Nanobody variants against a Rotaria NHL repeat-containing protein

A loop tyrosine stands out in this site on the NHL repeat-containing protein from Rotaria, because both CDR1 and CDR2 of the starting nanobody lie against it. All structures and binding outcomes here are computational estimates, and none has been measured.

Target: MFICDHNNKRVQRWLKNDTHGQTIIANISCWGLAMDKEGSLHVSDNEHRVTKWPSSQIVAGGHGQGPALNQLGQPVHLFVDEHKSVFVADALHNRVMQWPLGAKEGILVAGANEVDSTVDYLNSPTAVIVDHMGTIYVADYNNHRIVRWFNGSTSGHVIMAEQGVGIGIPQVPYPYDLAFDRQGNLYVTELLNSRIRMFPIDKISCVKRTCQKFVIS

Starting nanobody: QLQLQESGPGLVKPSETLSLTCTVSGGPILGILIIDSWIRQPPGKGLEWIGHINFTRITYYNPSLENRVTISVDTSKNQFSLKLSSVTAADTAVYYCARHEAEGPSSPGTYYRGQGTLVTVSS

Folding the sequences together gives this model.
Amino acid sequence: MFICDHNNKRVQRWLKNDTHGQTIIANISCWGLAMDKEGSLHVSDNEHRVTKWPSSQIVAGGHGQGPALNQLGQPVHLFVDEHKSVFVADALHNRVMQWPLGAKEGILVAGANEVDSTVDYLNSPTAVIVDHMGTIYVADYNNHRIVRWFNGSTSGHVIMAEQGVGIGIPQVPYPYDLAFDRQGNLYVTELLNSRIRMFPIDKISCVKRTCQKFVIS
Amino acid sequence: QLQLQESGPGLVKPSETLSLTCTVSGGPILGILIIDSWIRQPPGKGLEWIGHINFTRITYYNPSLENRVTISVDTSKNQFSLKLSSVTAADTAVYYCARHEAEGPSSPGTYYRGQGTLVTVSS
Repeated sequence: MFICDHNNKRVQRWLKNDTHGQTIIANISCWGLAMDKEGSLHVSDNEHRVTKWPSSQIVAGGHGQGPALNQLGQPVHLFVDEHKSVFVADALHNRVMQWPLGAKEGILVAGANEVDSTVDYLNSPTAVIVDHMGTIYVADYNNHRIVRWFNGSTSGHVIMAEQGVGIGIPQVPYPYDLAFDRQGNLYVTELLNSRIRMFPIDKISCVKRTCQKFVIS
Repeated sequence: QLQLQESGPGLVKPSETLSLTCTVSGGPILGILIIDSWIRQPPGKGLEWIGHINFTRITYYNPSLENRVTISVDTSKNQFSLKLSSVTAADTAVYYCARHEAEGPSSPGTYYRGQGTLVTVSS
């Protein structure tokens, strides 16, 4: 298991039954971690870049903070697909960027730069995952929703945003992590209330029962 | 070693404004995975959420209090504040500042709470 220990500026590996972690990357103010199919670890950090390890090669960003296609601003979460494309939640620039293997700049794949659409407008996206069909799922953190972008689509679709009538608290408060299980169910981690919710893909209608299950310890 | 410390008057007269400040030490006041909150516990009752502020300074309030509550941030002092207007005896409680924080996407959320400060609303 790999852990980003952001406050101590390190990445650690923890084996089963370990009482302490082994530091494998030092002096890195990391945010997100992703492993490719060949076991290379990809790390986003406060230097506005993604690096691949153990080689320490920069594979996305690394040209300072900014909105240019070769730049990133607060890359929080990342995903690496089967083709070794790196998808980055570029939180400060309200976008998700795809960096194909060997690319010198990213491709905008979620978030509108020039389109005035409430669904296409992201706010501080913190997590991204991509399914086997190339569909992109985004934790739209500051909009309190999950948005899905079908492969090749120019528009997103809100898939998880239960509305509360007459209250000031959103239904999916501050989603900051996304994962698929082996069955393809989507798990969403919410910062406020410290809970994890499971959502069946294409079953989000909640036909069976509530889509919310969480116990805060 | 993050620490949260409440400060402010312990006694407030009815109809006046309750004003409290939370000083954050050992960490930043704002950050993308940081939510700073005010909660309270009236005597003999459970905890009640008052509201919170996020890193873009967007505020959310308990609907039962929302027209009397203001939460704000002073980044220069590393502080966030609570103002609760038009107080009554029902607002007597121990008030806490609190924080939900994560170090990154795959990290579990961590909850921090101050020691609390008793505020009594009395003539």

That tyrosine is Tyr174. Numbering runs sequentially along each chain and follows no antibody scheme. Each step mutates the parent, the best nanobody so far. Mutated residues are the binder's, and their contact partners are the target's.

Step 1 changes serine 107 to threonine in CDR3, where the backbone hydrogen-bonds to Tyr176. Predicted binding is essentially unchanged, and the parent stays. The bond persists, as suits a backbone contact, and new hydrogen bonds from binder Ser106 to Asp177 bring no evident benefit.

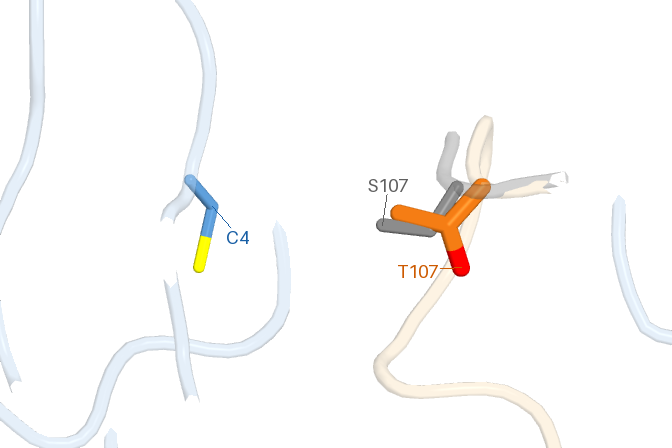
Serine 107 to threonine near Cys4, with the old side chain gray, the new one orange and target residues blue. In every panel, a dashed line is a polar contact in that particular model; the description keeps to bonds found in a majority of the models.

Step 2 takes glycine 104 to methionine. This CDR3 glycine only grazes Trp31 and Tyr176. The modelled interaction gets weaker. Methionine reaches Cys4, but binder Leu33 loses Trp31 and binder Pro105 loses Gly32, suggesting that the bulk disturbs nearby packing.

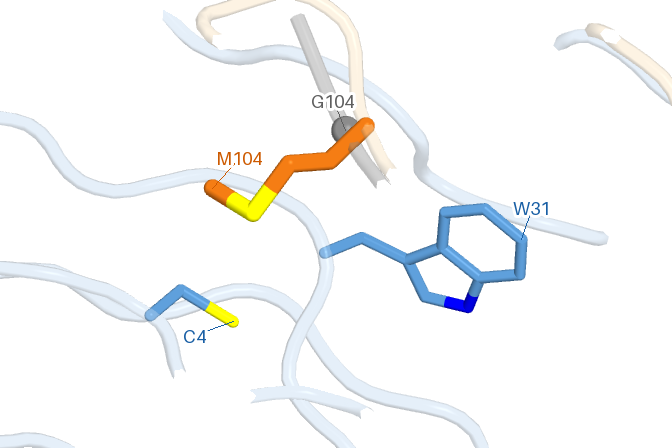
Glycine 104 to methionine, with target Cys4 and Trp31.

Step 3 mutates glutamate 101 to glutamine at a CDR3 position in faint contact with Leu191. The predicted effect is positive, and the variant becomes the parent. Glutamine is just as peripheral, so the contacts do not explain the gain, though removing a charge may matter.

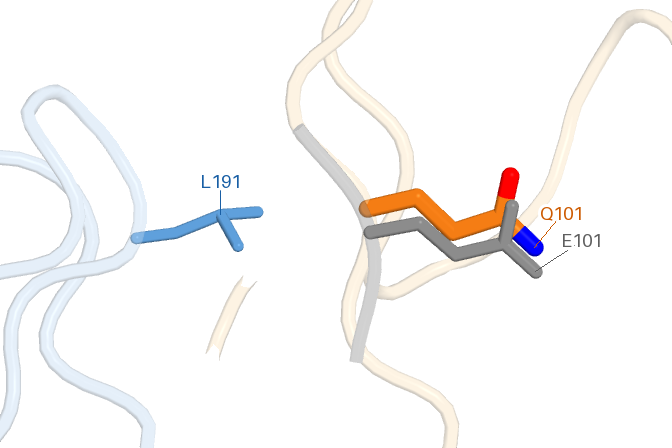
Glutamate 101 to glutamine beside target Leu191.

Step 4 changes isoleucine 58 to histidine in CDR2, where the isoleucine brushes Asn142. This is expected to reduce affinity sharply. Histidine hardly engages Asn142 either. Some contacts form elsewhere, but binder Asn54 loses its hydrogen bond to Tyr174, and binder Ile32 and His100 leave Thr126 and Leu191, respectively. The cost therefore seems indirect.

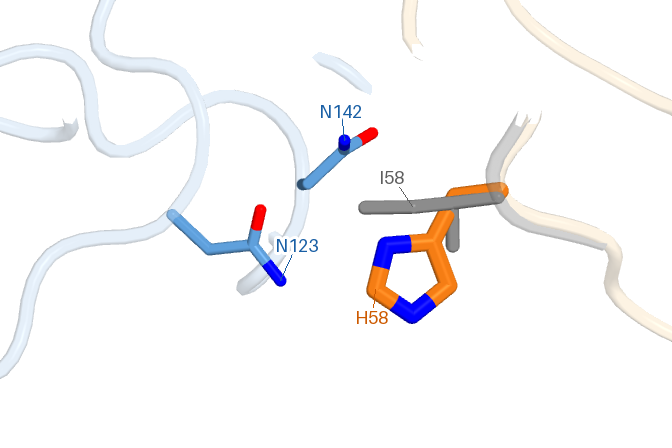
Isoleucine 58 to histidine near target Asn123 and Asn142, with the parent overlaid on the new pose.

Step 5 combines histidine 100 to threonine with glycine 104 to serine in CDR3. The histidine rests against Leu191 and Leu192, while the glycine skims Trp31 and Tyr176. The pair is predicted to boost binding and is carried forward. Thr100 keeps Leu191, Ser104 reaches Cys4, and binder Phe55 gains packing against Tyr141. Serine may fill space without crowding, but neither mutation can be credited alone.

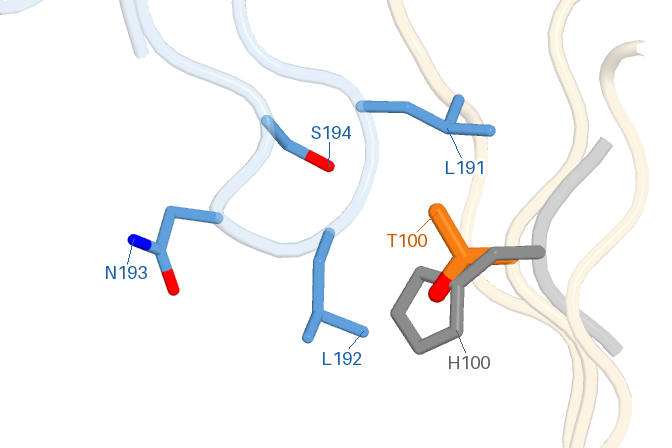
Histidine 100 to threonine, with target Leu191, Leu192, Asn193 and Ser194.

Step 6 takes isoleucine 58 to arginine, replacing light contacts with Asn123 and Asn142. The predicted effect is neutral, so isoleucine stays. Arginine hydrogen-bonds to the Asn142 backbone. Its flexible chain may fit where the rigid histidine ring does not, although the parents in those steps differ.

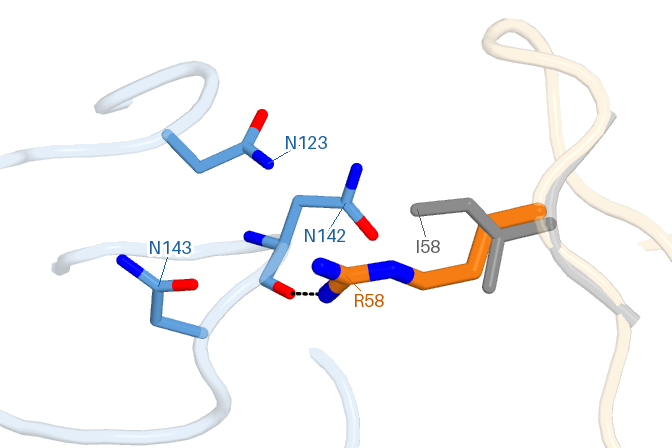
Isoleucine 58 to arginine near target Asn123, Asn142 and Asn143.

Step 7 pairs threonine 56 to leucine with tyrosine 60 to asparagine in CDR2. The threonine hydrogen-bonds to Asn142, and the tyrosine both lies against His144 and hydrogen-bonds to it. The modelled interaction gets much weaker. The variant cannot be placed reliably on the target, so its contacts are unknown. Loss of either anchor, or both, could be responsible.

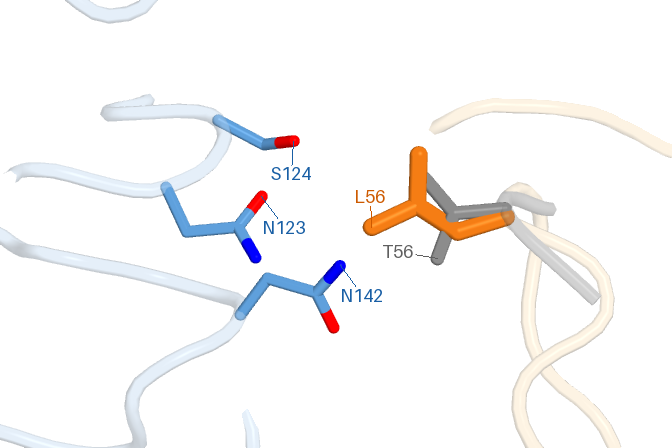
Threonine 56 to leucine, overlaid on the parent's pose near target Asn123, Ser124 and Asn142.

Step 8 changes threonine 56 to lysine, again at the hydrogen bond to Asn142. The mutation is expected to hurt binding. Lysine bonds to Asn123 and Ser124 instead, and these partners apparently do not make up for the original one.

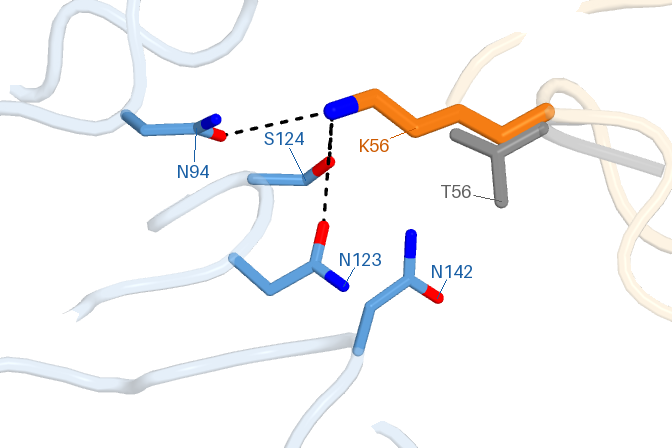
Threonine 56 to lysine among target Asn94, Asn123, Ser124 and Asn142.

Step 9 mutates tyrosine 60 to serine, replacing the ring and hydroxyl that meet His144. The predicted effect is strongly negative. Serine finds no lasting partner, probably because it is too short. Binder Ile35 gains Leu192, but binder Leu33 loses its packing against Tyr141 and binder Asn54 its bond to Tyr174.

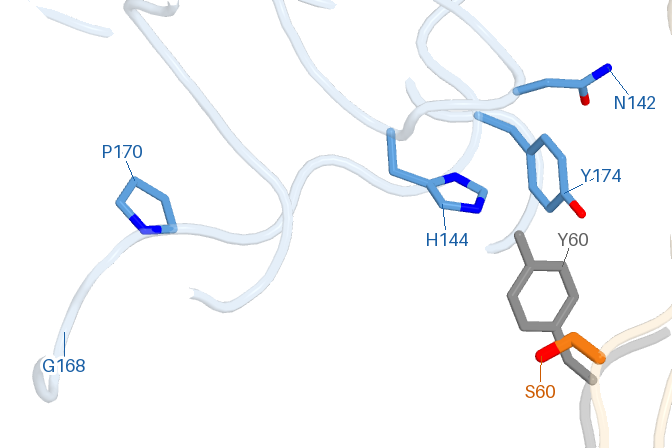
Tyrosine 60 to serine, with target His144, Pro170 and Tyr174.

Step 10 takes threonine 56 to valine, putting a methyl in place of the hydroxyl at the Asn142 contact. This is predicted to diminish binding greatly, and no dependable binding arrangement emerges. Since the two side chains are nearly the same shape, the hydroxyl's hydrogen bond is probably what counts.

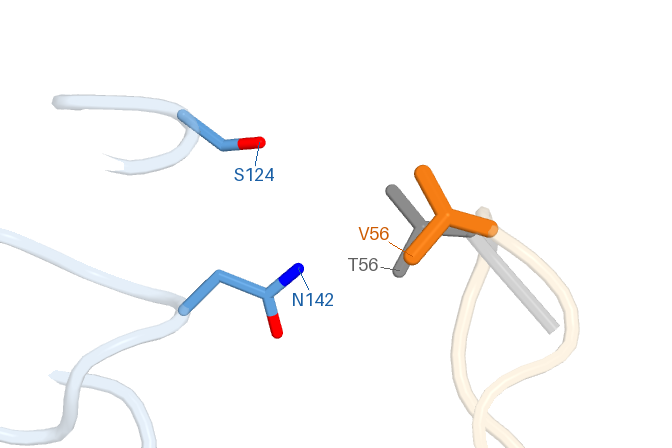
Threonine 56 to valine, overlaid on the parent's pose beside target Ser124 and Asn142.

Step 11 changes proline 105 to glutamine and proline 108 to phenylalanine in CDR3. Pro105 nestles against Trp31, Val76 and His77, while Pro108 just reaches Tyr176. Together they are expected to reduce affinity. The nanobody shifts, with Gln105 meeting Ile3 and Phe108 meeting Ser194, Arg195 and Ile196. Despite other new contacts, binder Ile32 loses Thr126 and binder Ile35 trades Leu191 for Leu192. One or both prolines may hold the loop in place.

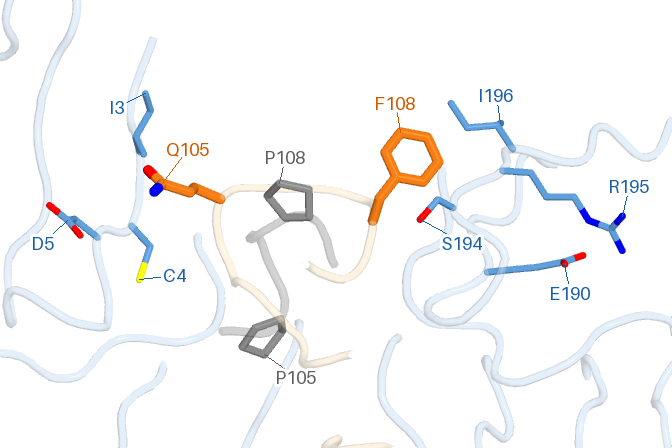
Proline 105 to glutamine and proline 108 to phenylalanine near target Ile3, Ser194, Arg195 and Ile196, with the parent overlaid on the new pose.

Step 12 mutates phenylalanine 55 to histidine in CDR2, where the ring sits against Ser124 and Tyr141. The modelled interaction gets stronger, making this the parent. Histidine keeps Tyr141, contacts Asn142 and hydrogen-bonds to Ser124, while binder Ile32 gains packing against Tyr141. A polar ring seems to suit this partly aromatic, partly polar patch.

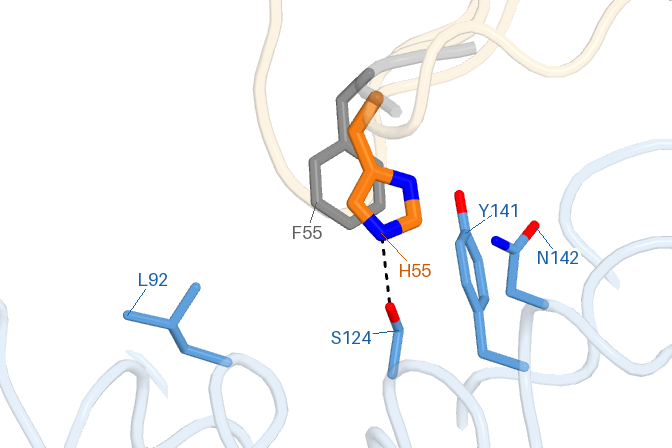
Phenylalanine 55 to histidine, with target Leu92, Ser124, Tyr141 and Asn142.

Step 13 changes serine 104 to leucine at the contact with Cys4. The predicted effect is negative. Leucine retains Cys4 and adds His6 and Trp31, so the contacts alone do not account for the decline. Taken with methionine, it suggests that large side chains fit poorly here.

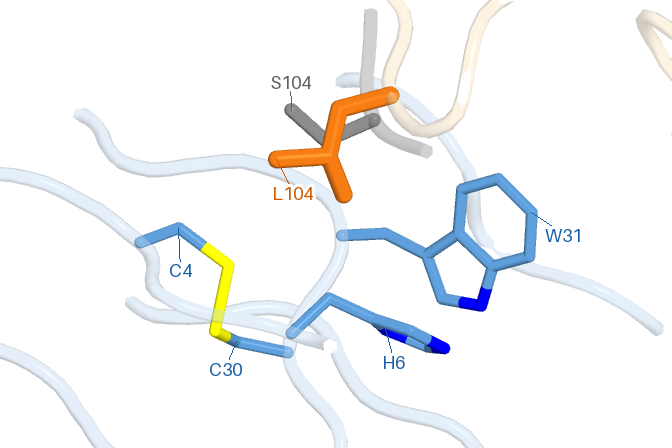
Serine 104 to leucine among target Cys4, His6, Cys30 and Trp31.

Step 14 combines alanine 102 to glycine with glutamate 103 to alanine in CDR3. Ala102 leans on Tyr176, and Glu103 hydrogen-bonds to Asn7 while lying near the similarly charged Asp5. The pair is expected to hurt binding badly. Both new residues make only glancing contacts. Binder Leu33 loses a backbone bond to Tyr141 and binder Pro105 loses Val76, though binder Ser106 gains bonds to Asp177. Lost contacts and a looser loop may outweigh any relief of repulsion.

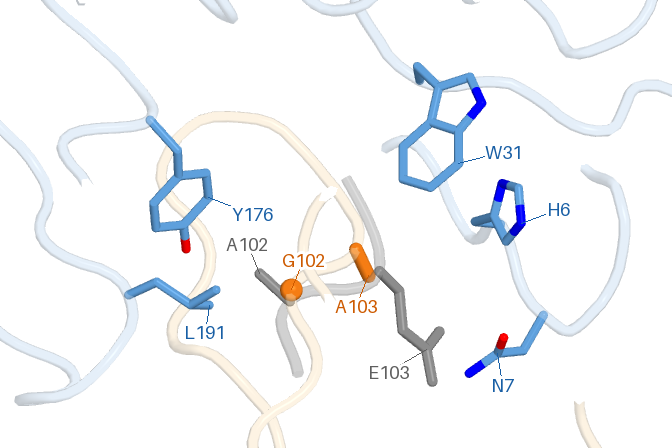
Alanine 102 to glycine and glutamate 103 to alanine, with target Asn7, Trp31, Tyr176 and Leu191.

Step 15 takes tyrosine 60 to isoleucine and, in CDR3, glycine 109 to isoleucine. The tyrosine bonds to His144 and rests against it and Pro170, while the glycine grazes Tyr176 and Leu191. The combination is predicted to diminish binding. Ile109 fits against both those residues and CDR3 gains bonds to the Cys4 backbone, but Ile60 scarcely reaches the target and binder Ser107 loses its bond to Tyr176. The missing tyrosine is a plausible cause, although either mutation could contribute.

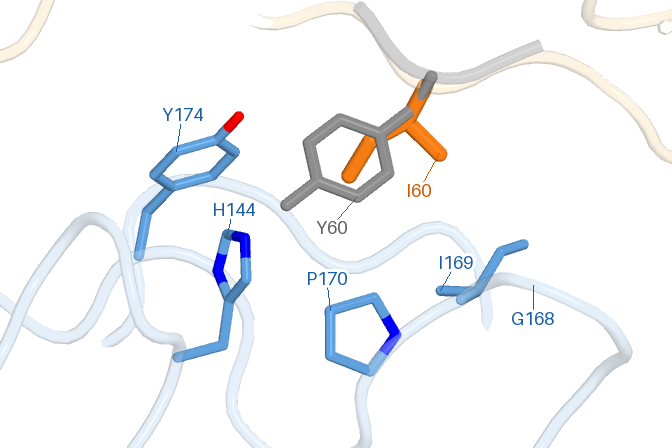
Tyrosine 60 to isoleucine near target His144, Gly168, Pro170 and Tyr174.

Step 16 changes histidine 52 to tryptophan and asparagine 54 to serine. Both original CDR2 residues lie against Tyr174 and hydrogen-bond to it. The modelled interaction gets weaker. Trp52 keeps both kinds of contact and adds Ile169, Pro170 and Leu192. Ser54 still bonds to Asn142 and touches Tyr174, but no longer bonds to the tyrosine. That loss or the bulk of tryptophan may be the cost.

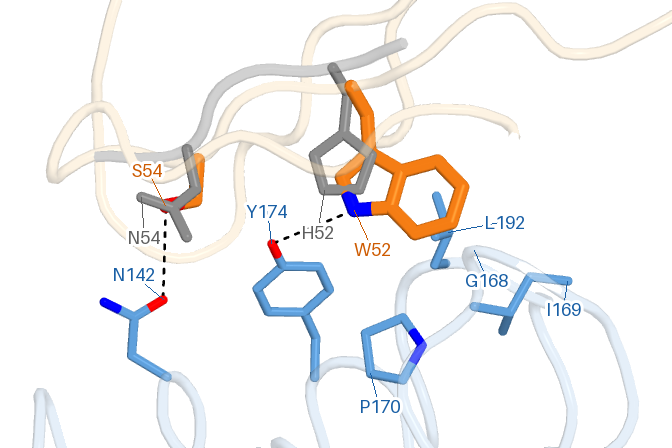
Histidine 52 to tryptophan and asparagine 54 to serine, with target Asn142, Ile169, Pro170, Tyr174 and Leu192.

The best design overall comes from step 12. It carries phenylalanine 55 to histidine, histidine 100 to threonine, glutamate 101 to glutamine and glycine 104 to serine. Its interface is modelled with confidence, and the set is expected to enhance affinity greatly over the start.

Final nanobody: QLQLQESGPGLVKPSETLSLTCTVSGGPILGILIIDSWIRQPPGKGLEWIGHINHTRITYYNPSLENRVTISVDTSKNQFSLKLSSVTAADTAVYYCARTQAESPSSPGTYYRGQGTLVTVSS

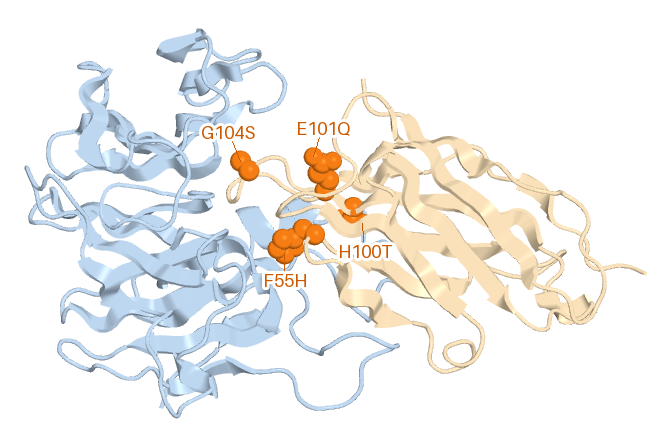
The final complex, with the target pale blue, the binder pale orange and side chains that differ from the start as orange spheres.

The predictions favor a binder that combines hydrophobic packing with well-placed hydrogen bonds. In CDR1, Ile32, Leu33 and Ile35 cover target Trp31, Tyr141, Tyr174, Tyr176, Leu191 and Leu192, though no step varies them. In CDR2, the clearest preferences are threonine at 56 for target Asn142, tyrosine at 60 for target His144, and a polar ring at 55 for target Ser124 and Tyr141. Binder His52 and Asn54 appear worth keeping together around Tyr174.

In CDR3, the models prefer neutral glutamine at 101 and a small residue at 104. Support for Thr100, Ala102, Glu103 and the prolines at 105 and 108 comes only from paired mutations. The predictions argue against hydrophobic or long side chains at 56, short ones at 60, histidine at 58 and bulk at 104. Extra contacts seem a poor trade for disturbing the CDR2 hydrogen bonds to Asn142, His144 and Tyr174.